# Designing an antibody Fv against a winged helix-turn-helix domain-containing protein

Our target is a winged helix-turn-helix domain-containing protein: MSSYSTNGKAKTPSQKERVLSRLKQGSVTSWELTQMGILGYNTHIMELRRAGHDIVTVMEEVTNQFGETVKRGRFVLIN

We start from this Fv, its heavy chain (HC) and light chain (LC) each numbered sequentially: VH: QVQLQESGPGLVKPSQTLSLTCSFSGFSLPISRMEVGWIRQPSGKGLEWLAYIDRDNDTYYNPSLKSRLTISKDTSKNQVSLKITSVTAADTAVYFCARARRVGFDYWGQGTLVTVSS VL: DIQMTQSTSSLSASVGDRVTITCRASQRISKLLAWYQQKPGKAVKLLIYYNSVLQSGVPSRFSGSGSGTDYTLTISSLQQEDFATYFCQQTPSFPWTFGQGTKLEIK

Every structure and binding effect here comes from computation, and none from experiment.

## CDR-H3, CDR-L2 and CDR-H2

Our first variant combines HC V103I with LC Y50F, and it ranks better than the start. The starting design has no reliable pose, so we have no old contacts to compare. Now HC Ile103 in CDR-H3 rests on target Ile78, and LC Phe50 in CDR-L2 meets target Val56 and Ile78. Both side chains become more hydrophobic, which plausibly suits this nonpolar patch. This variant becomes the parent, the design we build on.

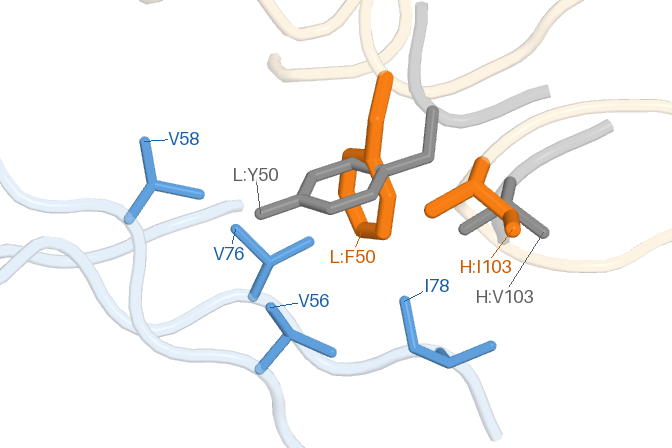
LC Y50F and HC V103I beside target Val56, Val58, Val76 and Ile78, with old side chains gray, new ones orange and target residues blue. Each close-up shows one of several predicted models, with close polar atoms joined by dashes; the text counts only contacts that most of the models share.

Next comes HC R55G/Y60F in CDR-H2, and computed binding goes down. HC Arg55 lies against target Asn79, whereas glycine makes no lasting contact. Either ring at HC 60 sits on target Lys24. The lost arginine side chain is therefore the likelier cause, and we keep the parent.

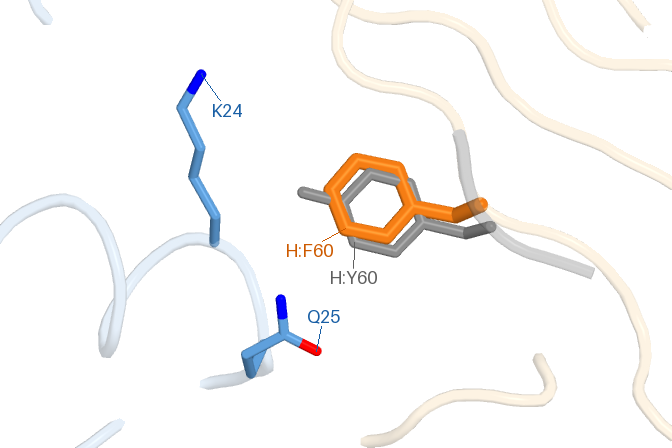
HC Y60F beside target Lys24 and Gln25.

HC D58E/I103V ranks worse than the parent. In CDR-H2, glutamate preserves the aspartate's salt bridge to target Lys24. In CDR-H3, going back to valine trades packing on target Ile78 for glancing contact with Val76 and Ile78. That suggests isoleucine's extra carbon is useful, although the longer acid may also carry a cost.

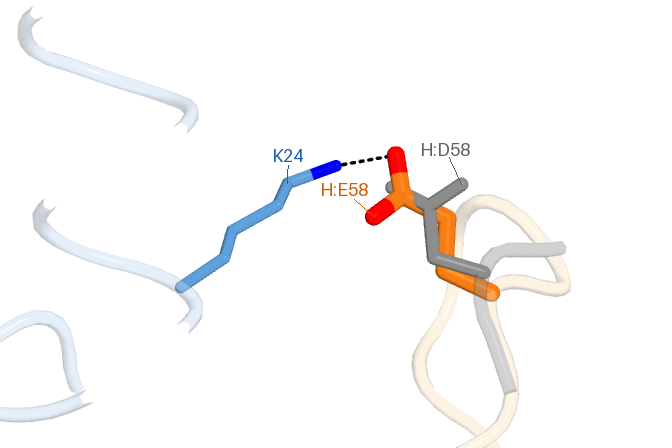
HC D58E beside target Lys24.

With HC R101T/I103M, both in CDR-H3, predicted binding falls. HC Met103 reaches target Val56 as well as Ile78, and LC Phe50 picks up target Val58. But HC Thr101 only grazes target Ile78, where the arginine packs. Perhaps that loss outweighs the gains, or flexible methionine costs more to hold in place.

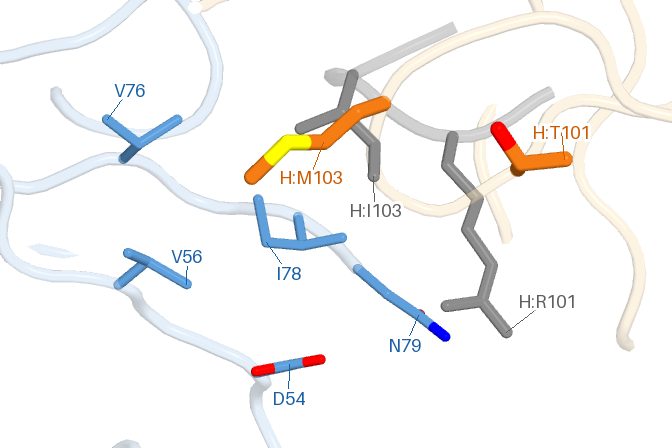
HC R101T/I103M among target Asp54, Val56, Val76, Ile78 and Asn79.

## CDR-L3 and the heavy-chain loops

Pair HC Y60F with LC P92G, and the variant ranks better. HC Phe60 covers Gln25 as well as Lys24 on the target helix. LC Gly92, in CDR-L3, keeps proline's backbone hydrogen bond to target Ser27. Meanwhile, LC Phe94 gains a backbone hydrogen bond to target Gln25, and LC Phe50 gains packing on target Val76.

Glycine may free the loop to settle against the target. Since HC Y60F has now appeared in both a loss and a gain, its own effect remains unclear. Both substitutions enter the parent.

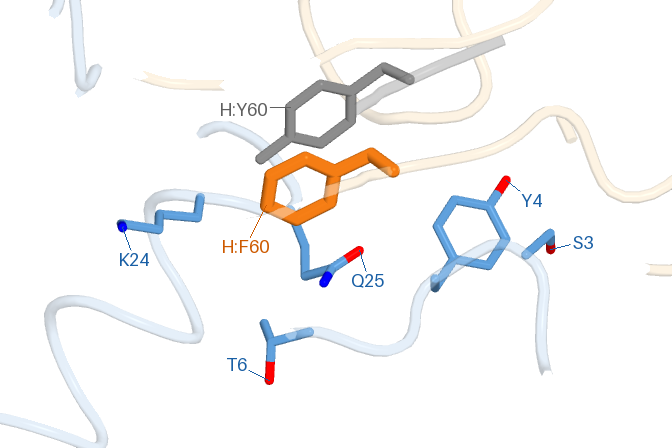
HC Y60F with target Ser3, Tyr4, Thr6, Lys24 and Gln25.

For HC R102V with LC S93L, computed binding drops sharply. In the parent, HC Arg102 of CDR-H3 lies against target Lys24, Leu77 and Ile78, and its backbone hydrogen-bonds to that of Ile78. LC Ser93 only brushes target Gln25 and Gly26. The variant cannot be placed with confidence. Valine may be too short to replace arginine, though leucine could also crowd CDR-L3.

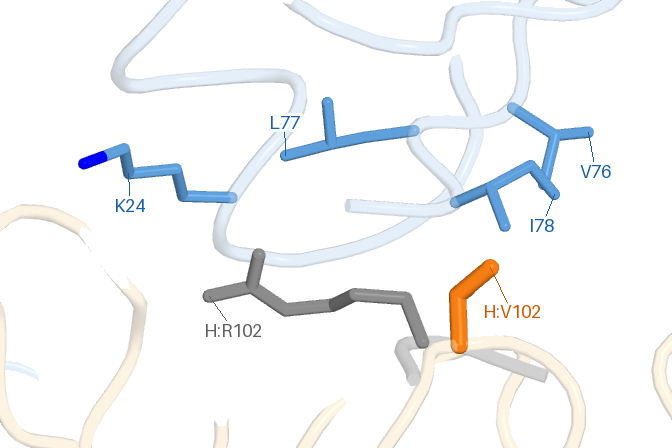
HC R102V, laid onto the parent's pose, with target Lys24, Val76, Leu77 and Ile78.

The HC E35Y/R102W variant ranks far worse. It replaces CDR-H1's Glu35, which touches target Asn79, along with the same arginine, and no dependable pose emerges. Tryptophan is large, but its rigid, neutral ring is probably a poor stand-in for a flexible, charged chain. We cannot separate that from the tyrosine's effect.

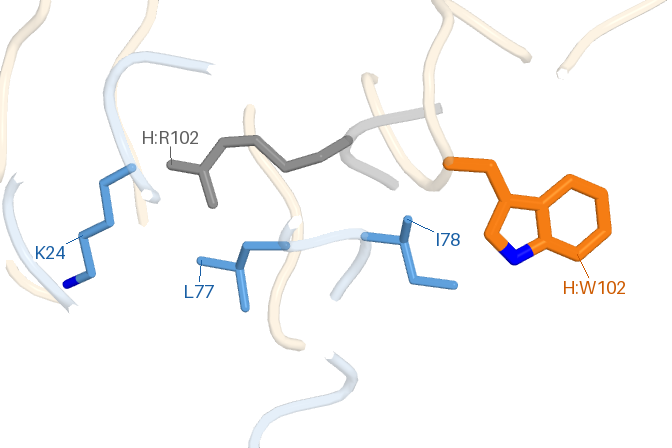
HC R102W beside target Lys24, Leu77 and Ile78.

Now take HC D58A with LC P95R: predicted binding goes down steeply. Alanine cannot form the salt bridge that HC Asp58 makes with target Lys24. LC Pro95 has no stable target contact, but proline there commonly shapes CDR-L3. Either loss could explain why the variant has no trustworthy pose.

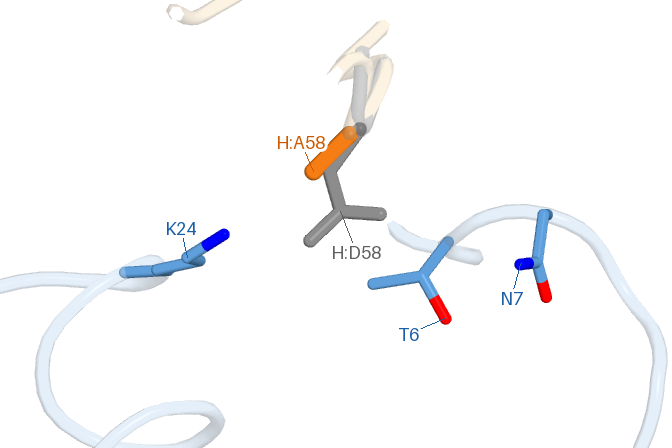
HC D58A, laid onto the parent's pose, with target Thr6, Asn7 and Lys24.

## CDR-L1, CDR-H1 and their neighbors

HC R55H together with LC S30T ranks worse. In this parent, HC Arg55 hydrogen-bonds to the backbone of target Gly52, while histidine instead leans on target Asn79. In CDR-L1, LC Ser30 hydrogen-bonds to target Glu60 and Arg74. Threonine packs against both but bonds only to Glu60. Each site trades a hydrogen bond for packing, which may explain the decline.

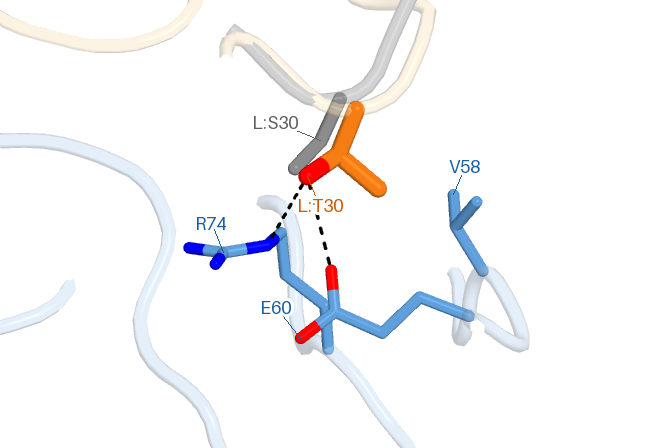
LC S30T beside target Val58, Glu60 and Arg74.

When HC E35R accompanies LC F94Y, computed binding falls a long way. The parent sets HC Glu35 against target Asn79, and LC Phe94 holds target Gln25 through packing and a backbone bond. The variant's pose is too uncertain to read. A charge reversal in CDR-H1 and a new hydroxyl in CDR-L3 are both possible culprits.

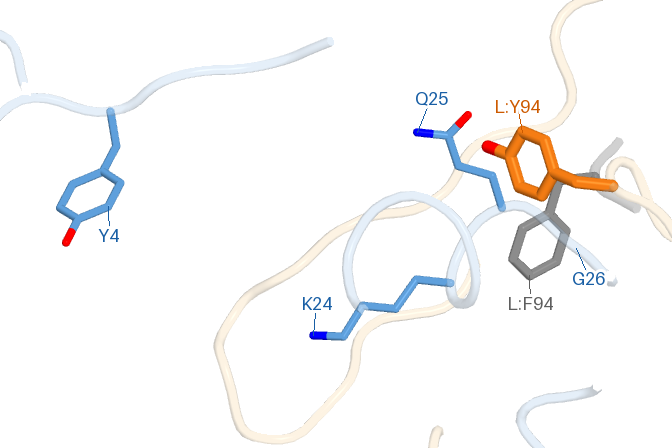
LC F94Y with target Tyr4, Lys24, Gln25 and Gly26.

HC F105L with LC R28N sends computed binding up. Neither phenylalanine nor leucine at HC 105, in CDR-H3, makes steady contact with the target. In CDR-L1, LC Arg28 makes none either, and asparagine just skims target Glu60. The contacts do not explain this gain. We carry both substitutions forward.

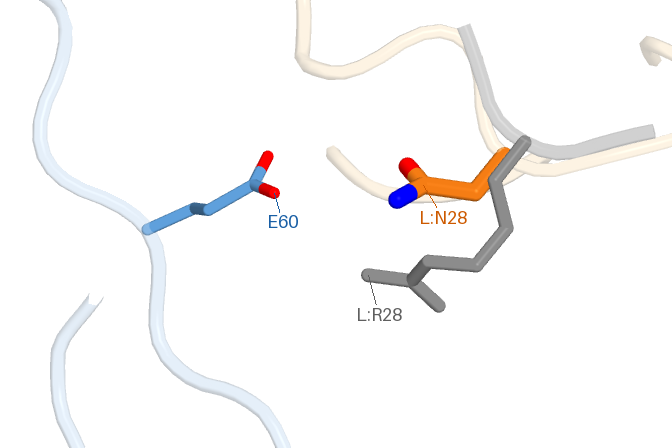
LC R28N beside target Glu60.

Against that new parent, HC F60D/R102H ranks far worse. Aspartate removes the ring covering target Lys24 and Gln25. Histidine shortens the residue spanning target Lys24, Leu77 and Ile78, which in this parent also hydrogen-bonds to the Lys24 backbone. No reliable pose remains. Every replacement of HC Arg102 has ended this way, suggesting that it anchors the interface, although it never changes alone.

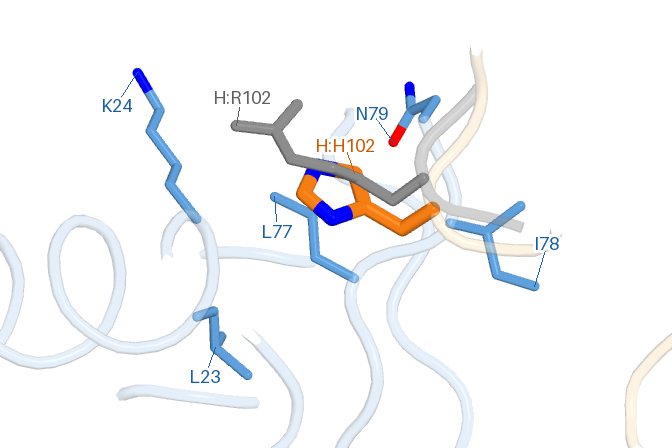
HC R102H among target Leu23, Lys24, Leu77, Ile78 and Asn79.

With HC E35D/R55W, predicted binding rises. Both old residues make only faint contact with target Asn79 in this parent. The shorter HC Asp35 lets go of the target, while HC Trp55 packs against His53 in a target loop. HC Arg33 in CDR-H1 also engages: it rests on target Gly52, hydrogen-bonds to that residue's backbone, and bonds through its own backbone to target Asn79.

A broad indole is a reasonable partner for histidine, and the smaller acid may help CDR-H1 adjust. The pair joins the parent, with the credit undivided.

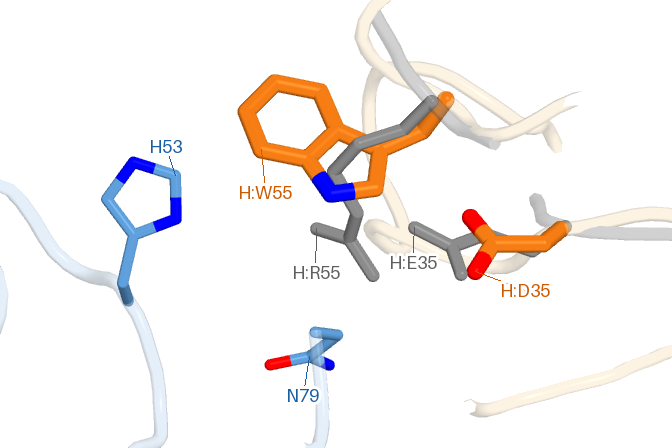
HC E35D/R55W beside target His53 and Asn79.

## The CDR-H2 turn and the target strands

HC D56V/R101M ranks far worse. HC Asp56 forms a salt bridge with target Lys24, which valine scarcely reaches. HC Met101 only grazes target Ile78 and Asn79, giving up arginine's packing on Ile78. The new contacts of HC Arg33 disappear too, so the disturbance seems to spread beyond the substituted sites.

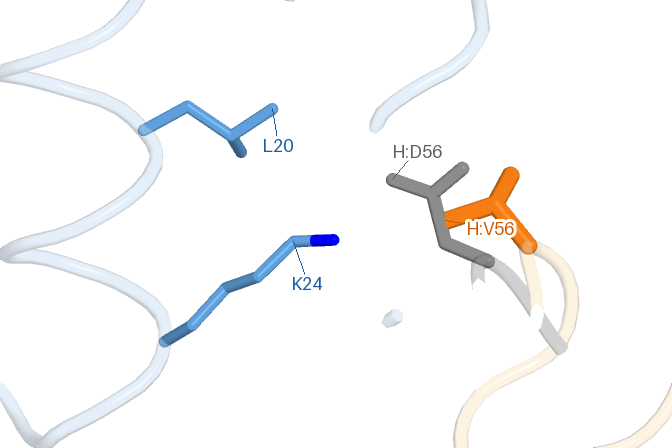
HC D56V beside target Leu20 and Lys24.

For HC D58S/R101L, we see a large drop in computed binding. HC Ser58 offers target Lys24 a neutral hydrogen bond in place of aspartate's salt bridge and packing. Leucine at HC 101 meets target Asn79 instead of Ile78, and HC Arg33 again loses target Gly52 and Asn79. The lysine probably favors a charged partner, but the change in CDR-H3 could matter as much.

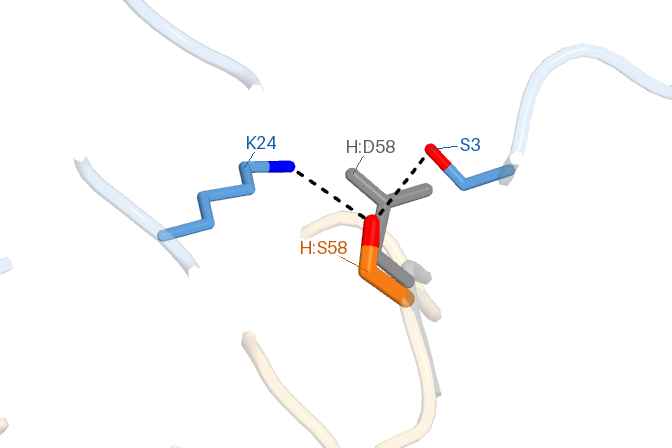
HC D58S beside target Ser3 and Lys24.

Combining HC N57W with LC S30N leaves the ranking about the same. HC Asn57 hardly meets target Ser2, and tryptophan finds no steady partner. LC Asn30 keeps serine's hydrogen bond and packing with target Arg74 but loses the bond to Glu60, while HC Trp55 gains contact with target Asn79. These changes may be minor or may cancel, and the parent stays.

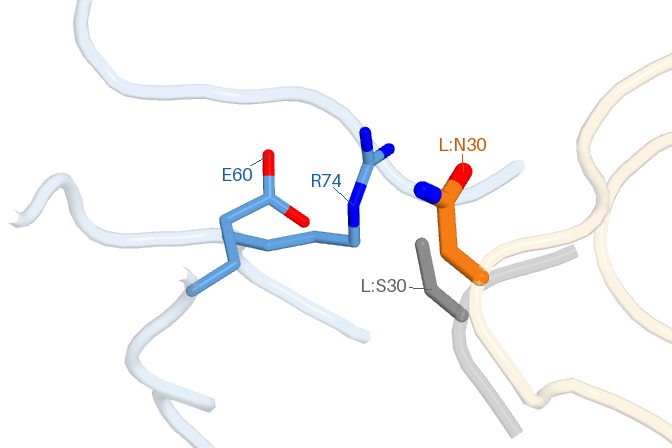
LC S30N beside target Glu60 and Arg74.

## The whole interface

Our best design carries HC E35D/R55W/Y60F/V103I/F105L and LC R28N/Y50F/P92G. It ranks far better than the start, and its interface is predicted with confidence.

Here is its sequence: VH: QVQLQESGPGLVKPSQTLSLTCSFSGFSLPISRMDVGWIRQPSGKGLEWLAYIDWDNDTFYNPSLKSRLTISKDTSKNQVSLKITSVTAADTAVYFCARARRIGLDYWGQGTLVTVSS VL: DIQMTQSTSSLSASVGDRVTITCRASQNISKLLAWYQQKPGKAVKLLIYFNSVLQSGVPSRFSGSGSGTDYTLTISSLQQEDFATYFCQQTGSFPWTFGQGTKLEIK

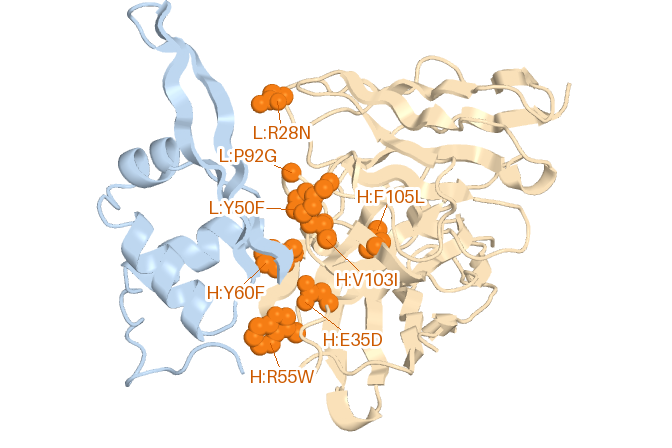
The final complex, with the target pale blue, the binder pale orange and side chains that differ from the start as orange spheres.

So what does this target want? Around target Lys24, the predictions favor negative charge, supplied by HC Asp54, Asp56 and Asp58, with the ring of HC Phe60 covering target Lys24 and Gln25. They favor a long arginine at HC 102, linking that helix to the target strand at Leu77 and Ile78, and another at HC 101 to pack on Ile78.

Over target Val76 and Ile78, they favor nonpolar side chains: HC Ile103, LC Leu32 and LC Phe50. CDR-L3 contributes backbone hydrogen bonds, from LC Gly92 to target Ser27 and from LC Phe94 to target Gln25. The small, polar LC Ser30 serves both target Glu60 and Arg74. HC Arg33 bonds to the backbone of target Ala51 and Gly52, while the large aromatic HC Trp55 covers target His53.

Because substitutions come in pairs, the lesson at any single position is an inference. With that limit, the predictions argue against neutralizing the acids around target Lys24, replacing HC Arg101 or Arg102, shortening HC Ile103, or putting a bulky residue at HC 35. They favor adding packing where the salt bridges and backbone pairing stay intact.